# Minibinder substitutions against a Clostridium S5 alanine N-acetyltransferase

The binder covers a surface formed mainly by one helix and the loops beside it. The helix mixes acidic and aromatic side chains, while the loops are largely hydrophobic. This surface belongs to 30S ribosomal protein S5 alanine N-acetyltransferase from Clostridium.

Target sequence: MKSTYETERLVLTILDENDSDKVVDYVVRNREFFSQVEPQREDEFYTVDFQTEELRGDFKYIQDRIFLRLWVFNKGNYDKIVGKVTVYNIVPYAFLSCHIGYKSDKDVASKGIMTESVKAGIKIMFEGYGMHRIEAYALPNNKASIRVLEKLGFIYEGMANKFLEVNGKWEDHLHYALINE

Starting minibinder, 71 residues: SEELKKEQKKFFKITIPYLVRRATRLSKKKKKELRKEAKEIVNEAFKNENFNDFDFAFLVEKIFSFLRRYR

Folding the sequences together gives this model.
């Protein structure tokens, strides 16, 4: 099952295990760029076998509606991933809440690609999944990520002290939320 | 209601394997043990005949906290 969403410049789509070569290209191409804001990955992460299994698992949990991962392409170039939007910790009933994360390709950073992509993700979660609240975390020095959240109207809620270990160090993260109203 | 309780149980049935899968440093055997432990926590909580929305919220926090230690 594939779901595809279009924006002005972009196509956001669910991928499956048959798309693992595109994902490997994306993670290999951006390995150094991503290591600045994320934990280092073992070499296995950059293999077709690993990414095939990750896509297979993602597809299952997307079908269960507890997870969503949208891969971002420029219109007209469906061979090169330029970003990723992930919605996780989707919790129903008394919460109706989720968390959102996003990354761009190193070559398209600062061109509004992530703002456009995350805006589409927000719409899907509020309108398609009936979420009440979307949360996001950003490293304090990740100005690009913070800019996206601010442009999209997320409200700063406080610092999550020593929230996540990044490359051997427990890092503070800024906590943001957007309410469906 | 019994329908809501059934759907709440289903949420945990789906979510526990998802959260355990994110513990990529663990062996298959340890992941199986972890899933079993989390399932037992859920089963014990649903023995409460008056299980309500606050109980659901506390159980979500308990399960997420329990499994986050292995992330």
């Amino acid at each position: 099952m594939k779901s595809t969403y279009e924006t002005e410049r972009l196509v956001l789509t669910i991928l499956d295990e048959n798309d693992s070569d595109k994902v490997v290209d994306y993670v290999v191409r951006n390995r150094e760029f991503f290591s600045q804001v994320e934990p280092q990955r073992e070499d296995e992460f950059y293999t077709v076998d690993f990414q095939t299994e990750e896509l297979r698992g993602d597809f299952k949990y997307i079908q269960d509606r507890i997870f969503l991962r949208l891969w971002v392409f420029n219109k007209g170039n469906y061979d090169k991933i330029v970003g990723k939007v992930t919605v996780y910790n989707i919790v129903p009933y008394a919460f109706l809440s989720c968390h959102i994360g996003y990354k761009s390709d190193k070559d398209v950073a600062s061109k509004g690609i992530m703002t456009e992509s995350v805006k589409a993700g927000i719409k899907i979660m509020f309108e398609g999944y009936g979420m009440h609240r979307i949360e996001a975390y950003a490293l304090p020095n990740n100005k690009a990520s913070i800019r996206v959240l601010e442009k999209l109207g997320f409200i700063y809620e406080g610092m999550a002290n020593k929230f996540l270990e990044v490359n051997g160090k427990w890092e503070d993260h800024l906590h943001y939320a957007l309410i469906n109203e | 209601s019994e329908e809501l309780k059934k759907e709440q149980k289903k949420f945990f049935k789906i979510t526990i394997p998802y959260l355990v899968r994110r513990a990529t440093r663990l062996s298959k055997k340890k992941k199986k043990e972890l899933r079993k432990e989390a399932k037992e926590i859920v089963n014990e909580a649903f023995k409460n005949e008056n299980f309500n929305d606050f109980d659901f919220a506390f159980l979500v926090e308990k399960i997420f906290s329990f499994l986050r230690r292995y992330r």

All structures and binding effects described here are computed rather than measured. In each round, a script makes substitutions in the parent sequence, meaning the best design so far, and the result is compared with that parent. Substitutions always refer to the binder.

## Round 1: L4K and Q8N

On a quick pass, L4K with Q8N seems to hurt predicted binding. In the parent, both helix 1 residues rest against target Y93. The variant cannot be placed reliably on the target, so its contacts are unknown. Losing nonpolar cover over the tyrosine is one possible cause. The parent stays.

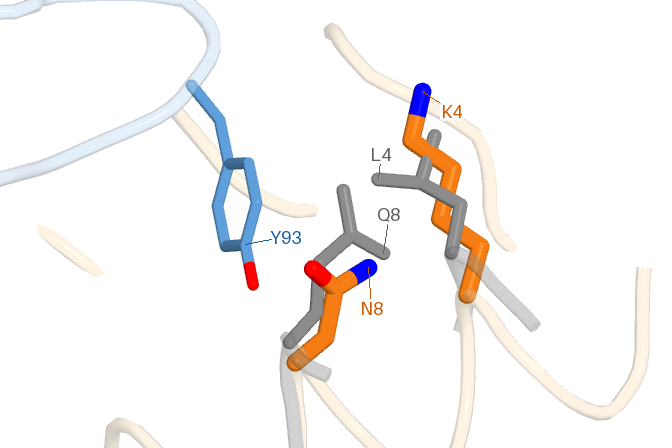
L4K and Q8N beside target Y93, with old side chains in gray, new ones in orange and target residues in blue. Here and below, any dashes link polar atoms that lie close in one sampled model; the text counts only contacts that most of the models share.

## Round 2: Q8L and F64G

In a word, the prediction for Q8L with F64G is neutral. Binder L8 keeps the contact with target Y93. Glycine in helix 3 gives up the ring that lay against target N89 and V91, while binder F56 gains contact with that valine, perhaps compensating. Neither substitution is kept.

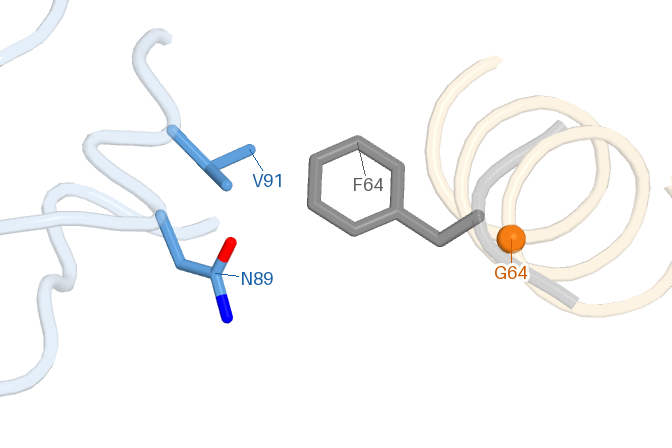
F64G with target N89 and V91.

## Round 3: F11W and A57V

F11W with A57V — predicted call: better. Binder position 11 in helix 1 still meets target V91 and P92, and position 57 in helix 3 still meets target F95. Elsewhere, binder R22 gains a hydrogen bond to target N89, and binder F56 reaches target F95. Larger hydrophobic side chains may fit this loop more snugly, though their contributions are not separated. Both enter the parent sequence.

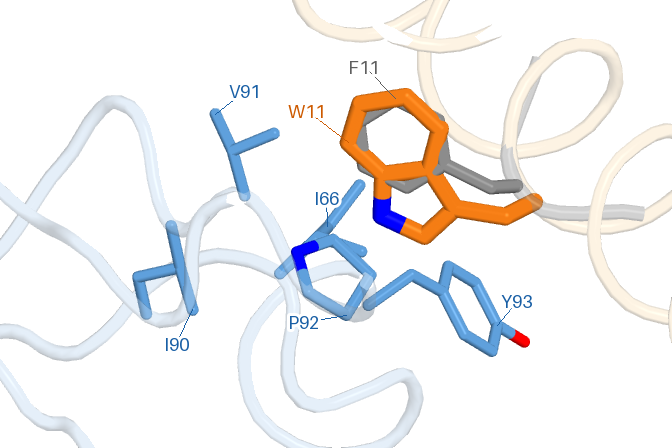
F11W with target I66, I90, V91, P92 and Y93.

## Round 4: R21K and F56L

At first look, R21K with F56L seems to weaken modelled binding. Binder R21 forms salt bridges with target E54 and D58, hydrogen-bonds to the E54 backbone and lies along G57 and Y61. Lysine keeps only the E54 bridge. In helix 3, binder F56 spans target V91, Y93 and F95, whereas leucine reaches only Y93. Either loss could matter, and the pair is dropped.

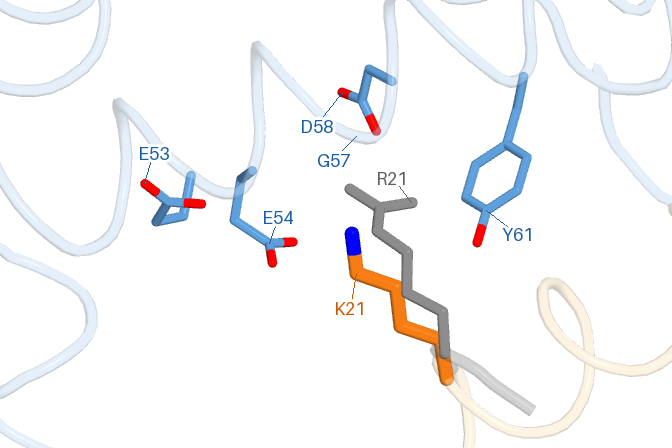
R21K with target E53, E54, G57, D58 and Y61.

## Round 5: Y18H and R21F

Summed up in a word, Y18H with R21F is predicted to be better. In helix 1, H18 retains the tyrosine's contacts with target Y61, I66 and F67, and F21 lies against target E54, G57 and Y61. Binder R22 leaves target N89, takes over the salt bridges to E54 and D58, and contacts F67.

Because target G57 has no side chain, it plausibly leaves room for a flat ring while the neighbouring arginine satisfies the acids. Both substitutions carry forward, with the credit belonging to the pair.

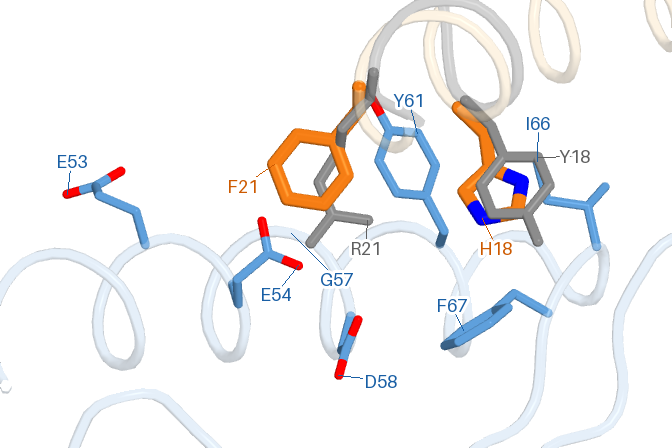
Y18H and R21F with target E54, G57, D58, Y61, I66 and F67.

## Round 6: Q8V and F56L

A quick reading of Q8V with F56L: it seems to hurt predicted binding badly. Binder V8 only grazes target Y93, although binder E7 now leans on that ring. L56 trades the phenylalanine's hold on target V91, Y93 and F95 for faint contact with A94 and F95. Loosening both helices from the same loop may explain the large drop. The parent stands.

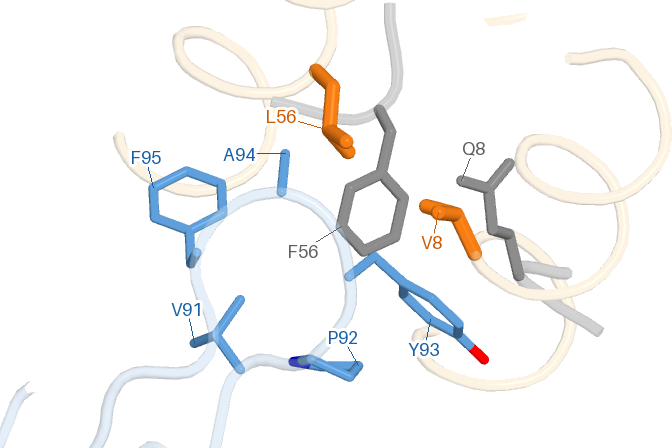
F56L and Q8V with the target stretch from V91 to F95.

## Round 7: F56L and F64L

F56L with F64L — computed call: far worse. Binder L56 keeps only target Y93, and L64 loses target V91 and scarcely reaches N89. Binder W11 gains contact with target Y93. Since removing F64 is tolerated in round 2, F56L is the likelier cause, although that round has a different parent and partner substitution. Neither leucine is kept.

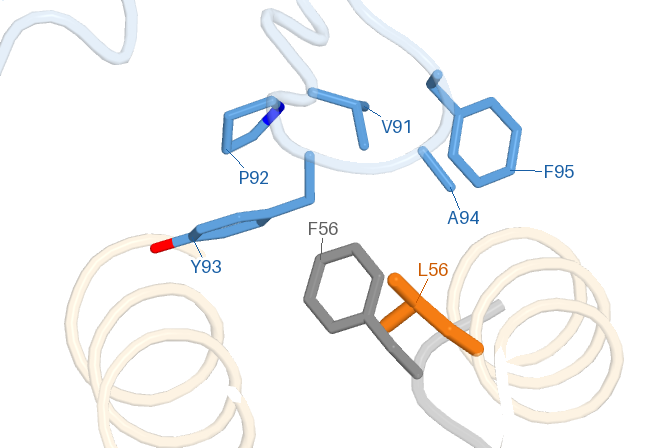
F56L with target V91, P92, Y93, A94 and F95.

## Round 8: F56Y and V57A

The one-word prediction for F56Y with V57A is worse. Binder Y56 hydrogen-bonds to the backbone of target P92 and contacts Y93, A94 and F95, but loses V91. Binder A57 still meets target F95, and binder W11 adds target Y93. The new hydrogen bond may not repay the shifted ring and the smaller side chain next to it. The parent is unchanged.

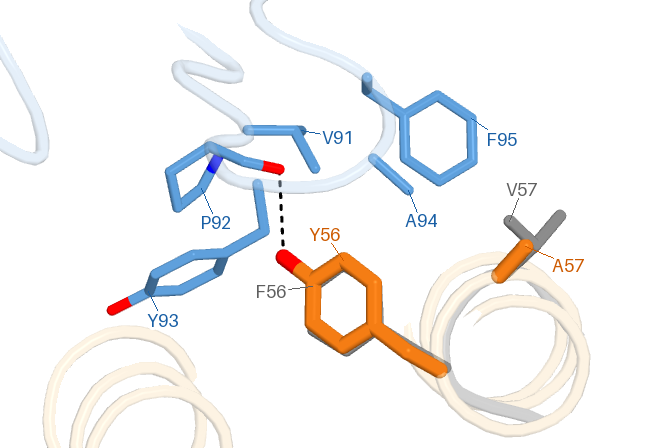
F56Y and V57A with target residues V91 through F95.

## Round 9: E7D

On a quick pass, E7D seems binding-neutral in the prediction. The shorter acid in helix 1 preserves a backbone hydrogen bond with target Y93 and also settles against that residue. The charge is the same, and the added contact apparently counts for little. E7 stays.

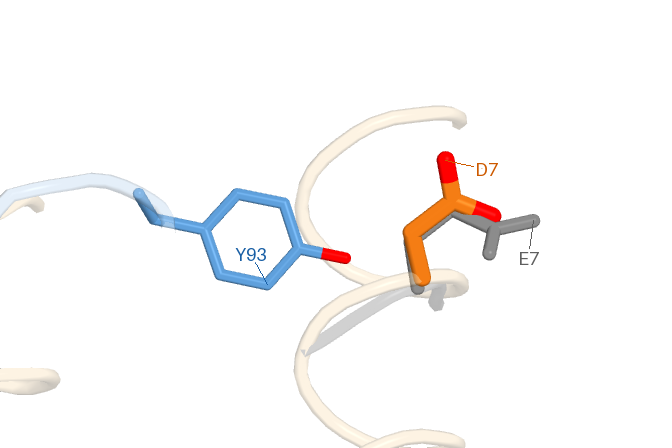
E7D beside target Y93.

## Round 10: Q8M

In a word, the expected effect of Q8M is neutral. Methionine lies against target Y93 as glutamine does, and binder F56 picks up target P92. Together with the leucine in round 2, this suggests that reaching the tyrosine matters more than having an amide. Q8 stays.

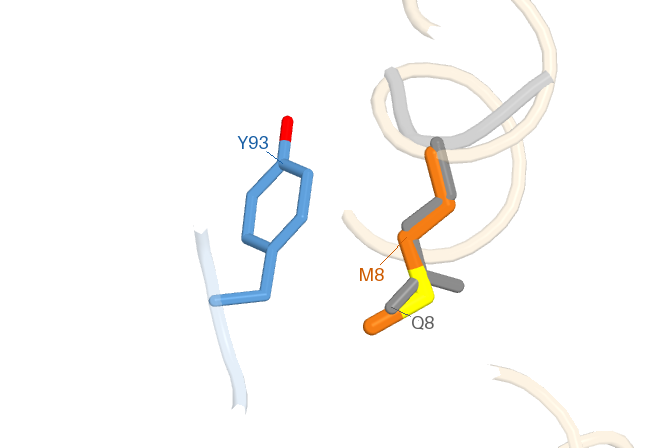
Q8M beside target Y93.

## Round 11: E7I and D53I

E7I with D53I — modelled call: worse. Binder I7 loses the backbone hydrogen bond with target Y93 and only brushes it. In helix 3, I53 firms up a marginal contact with target A94, while binder F56 moves from target V91 to P92. The lost bond or the displaced ring may outweigh the added hydrophobic contact. Both substitutions are dropped.

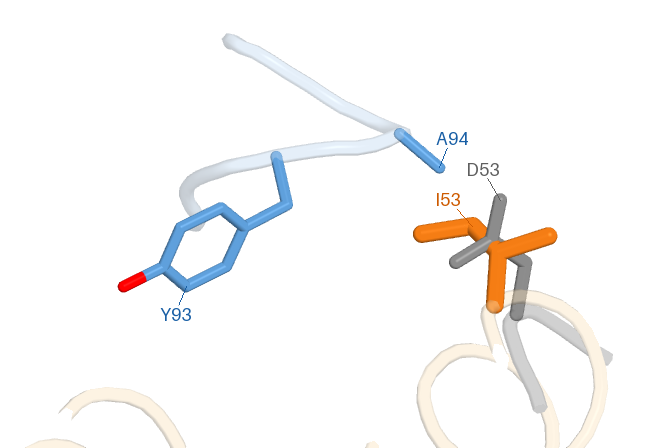
D53I with target Y93 and A94.

## Round 12: T24E and V57I

At first look, T24E with V57I seems to leave computed binding about the same. Binder loop position 24 exchanges contact with target F50 for a salt bridge to R41, but places its negative charge near target E54. Binder I57 keeps target F95 and adds A94. Attraction and repulsion may roughly cancel. The parent sequence stays.

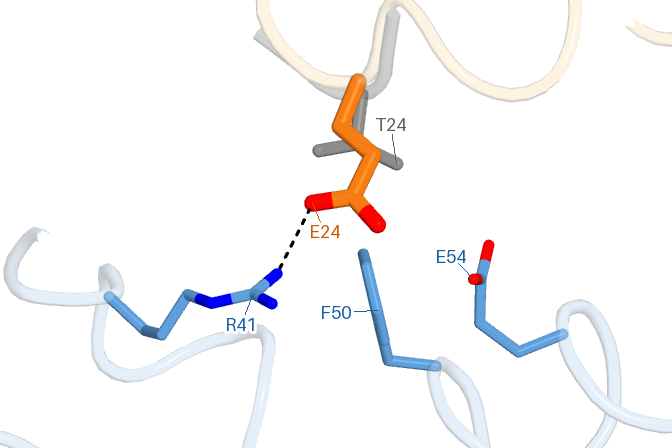
T24E with target R41, F50 and E54.

## Round 13: R22M

Summed up in a word, R22M is predicted to be worse. The arginine pairs with target E54 and D58 and rests against F67, whereas methionine makes no lasting contact. This lone substitution shows that the prediction favors R22, probably because its salt bridges outweigh repulsion from nearby target R69. The arginine is retained.

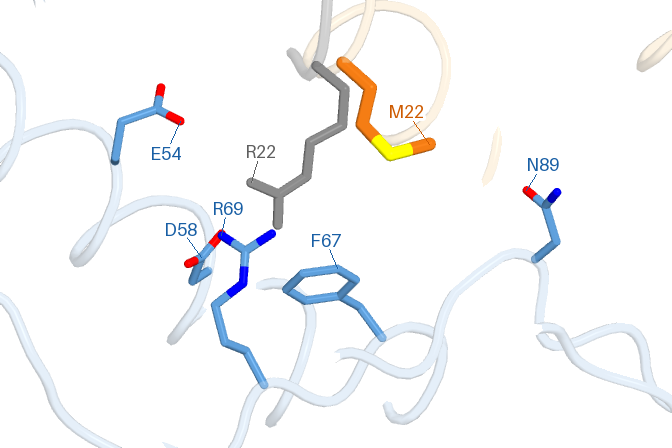
R22M with target E54, D58, F67, R69 and N89.

## Round 14: E61I

E61I — predicted call: no difference. This helix 3 glutamate only skims target F95, and isoleucine finds no consistent partner. The position appears too peripheral for added hydrophobicity to help, and binder E61 remains.

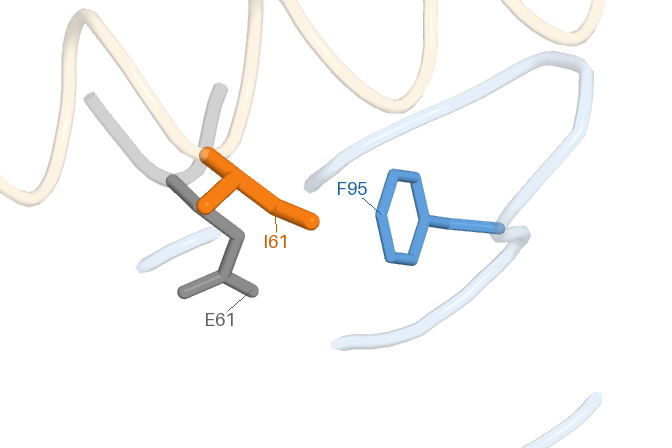
E61I beside target F95.

## Round 15: W11F and R22E

A quick reading of W11F with R22E: it seems to hurt modelled binding. Binder F11 still meets target V91 and P92, but binder F56 loses target F95, a contact gained in round 3. Binder E22 forfeits the salt bridges and hardly reaches target F67. An acid is a poor match for this acidic patch, and round 13 suggests that losing arginine could suffice. Neither substitution is kept.

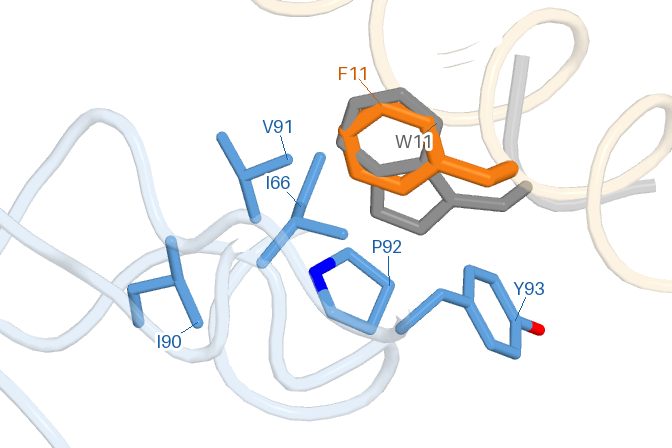
W11F with target I66, I90, V91, P92 and Y93.

## Round 16: T24K and D55S

The one-word prediction for T24K with D55S is better. Where threonine touches target F50, binder K24 forms a salt bridge with target E54, the acid that sits close to the glutamate in round 12. Binder position 55, in helix 3, has no stable target contact before or after. The new charge pair is the visible explanation, but removing an acid could also help. Both substitutions join the parent sequence.

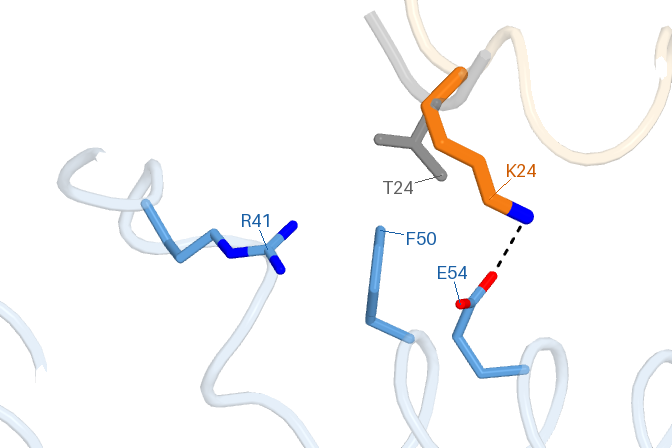
T24K with target R41, F50 and E54.

## Round 17: P17D

On a quick pass, P17D seems to help predicted binding. Proline makes only glancing contact with target Y61, while aspartate sits against it and forms a backbone hydrogen bond. Binder I14 also reaches target Y61, although binder E7 loses its bond with target Y93. Removing proline may let helix 1 settle closer, so the gain need not depend on the new charge. D17 is kept.

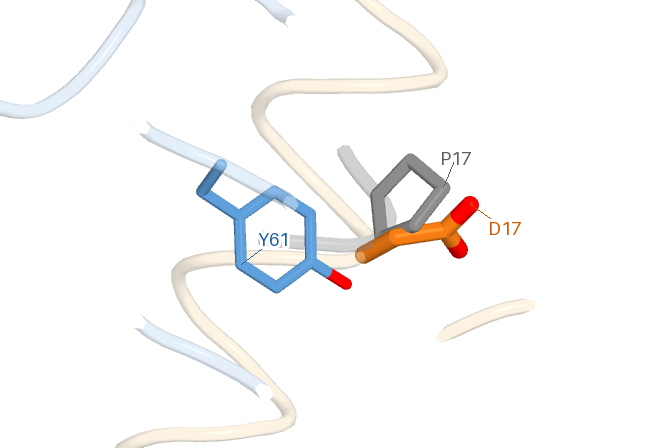
P17D beside target Y61.

## The final design

The best design overall carries F11W, P17D, Y18H, R21F, T24K, D55S and A57V. Its predicted binding is far better than that of the start, and its interface is modelled with confidence.

Final sequence: SEELKKEQKKWFKITIDHLVFRAKRLSKKKKKELRKEAKEIVNEAFKNENFNDFSFVFLVEKIFSFLRRYR

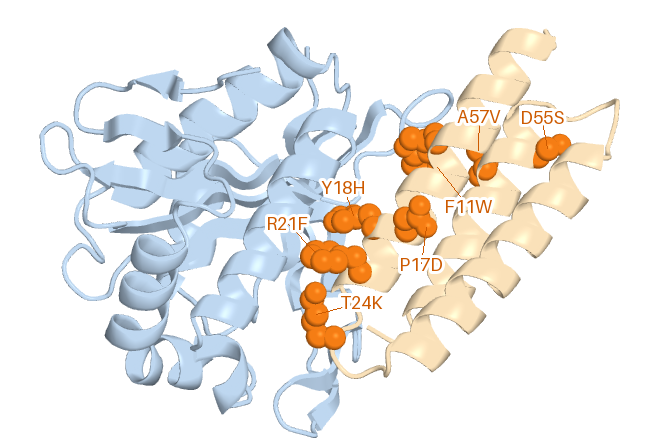
The whole final complex, with the target in pale blue, the binder in pale orange and side chains that differ from the start as orange spheres.

## What this target wants from a binder

Around the target loop from V91 to F95, the predictions favor substantial hydrophobic side chains: binder W11, F56, V57 and V60. Phenylalanine at 56 looks especially worth keeping, since every variant with leucine or tyrosine there fares worse, though each carries a second substitution. Binder L4 and Q8 cover target Y93, and position 8 also accepts methionine. Binder F64 contacts the loop but appears more dispensable.

Around target G57, Y61, I66 and F67, the predictions favor binder I14, the rings of H18 and F21 together, and aspartate over proline at 17. The target's acids are best met by positive charge, with binder R22 bridging target E54 and D58. Binder K24 also pairs with target E54 and, in the final model, rests against F50.

The predictions argue against losing or reversing the charge at binder position 22, shrinking F56, or making positions 4 and 8 lysine and asparagine together. Extra hydrophobicity at the margins is also best avoided, as isoleucine brings no predicted gain at 61 and a loss when placed at both 7 and 53.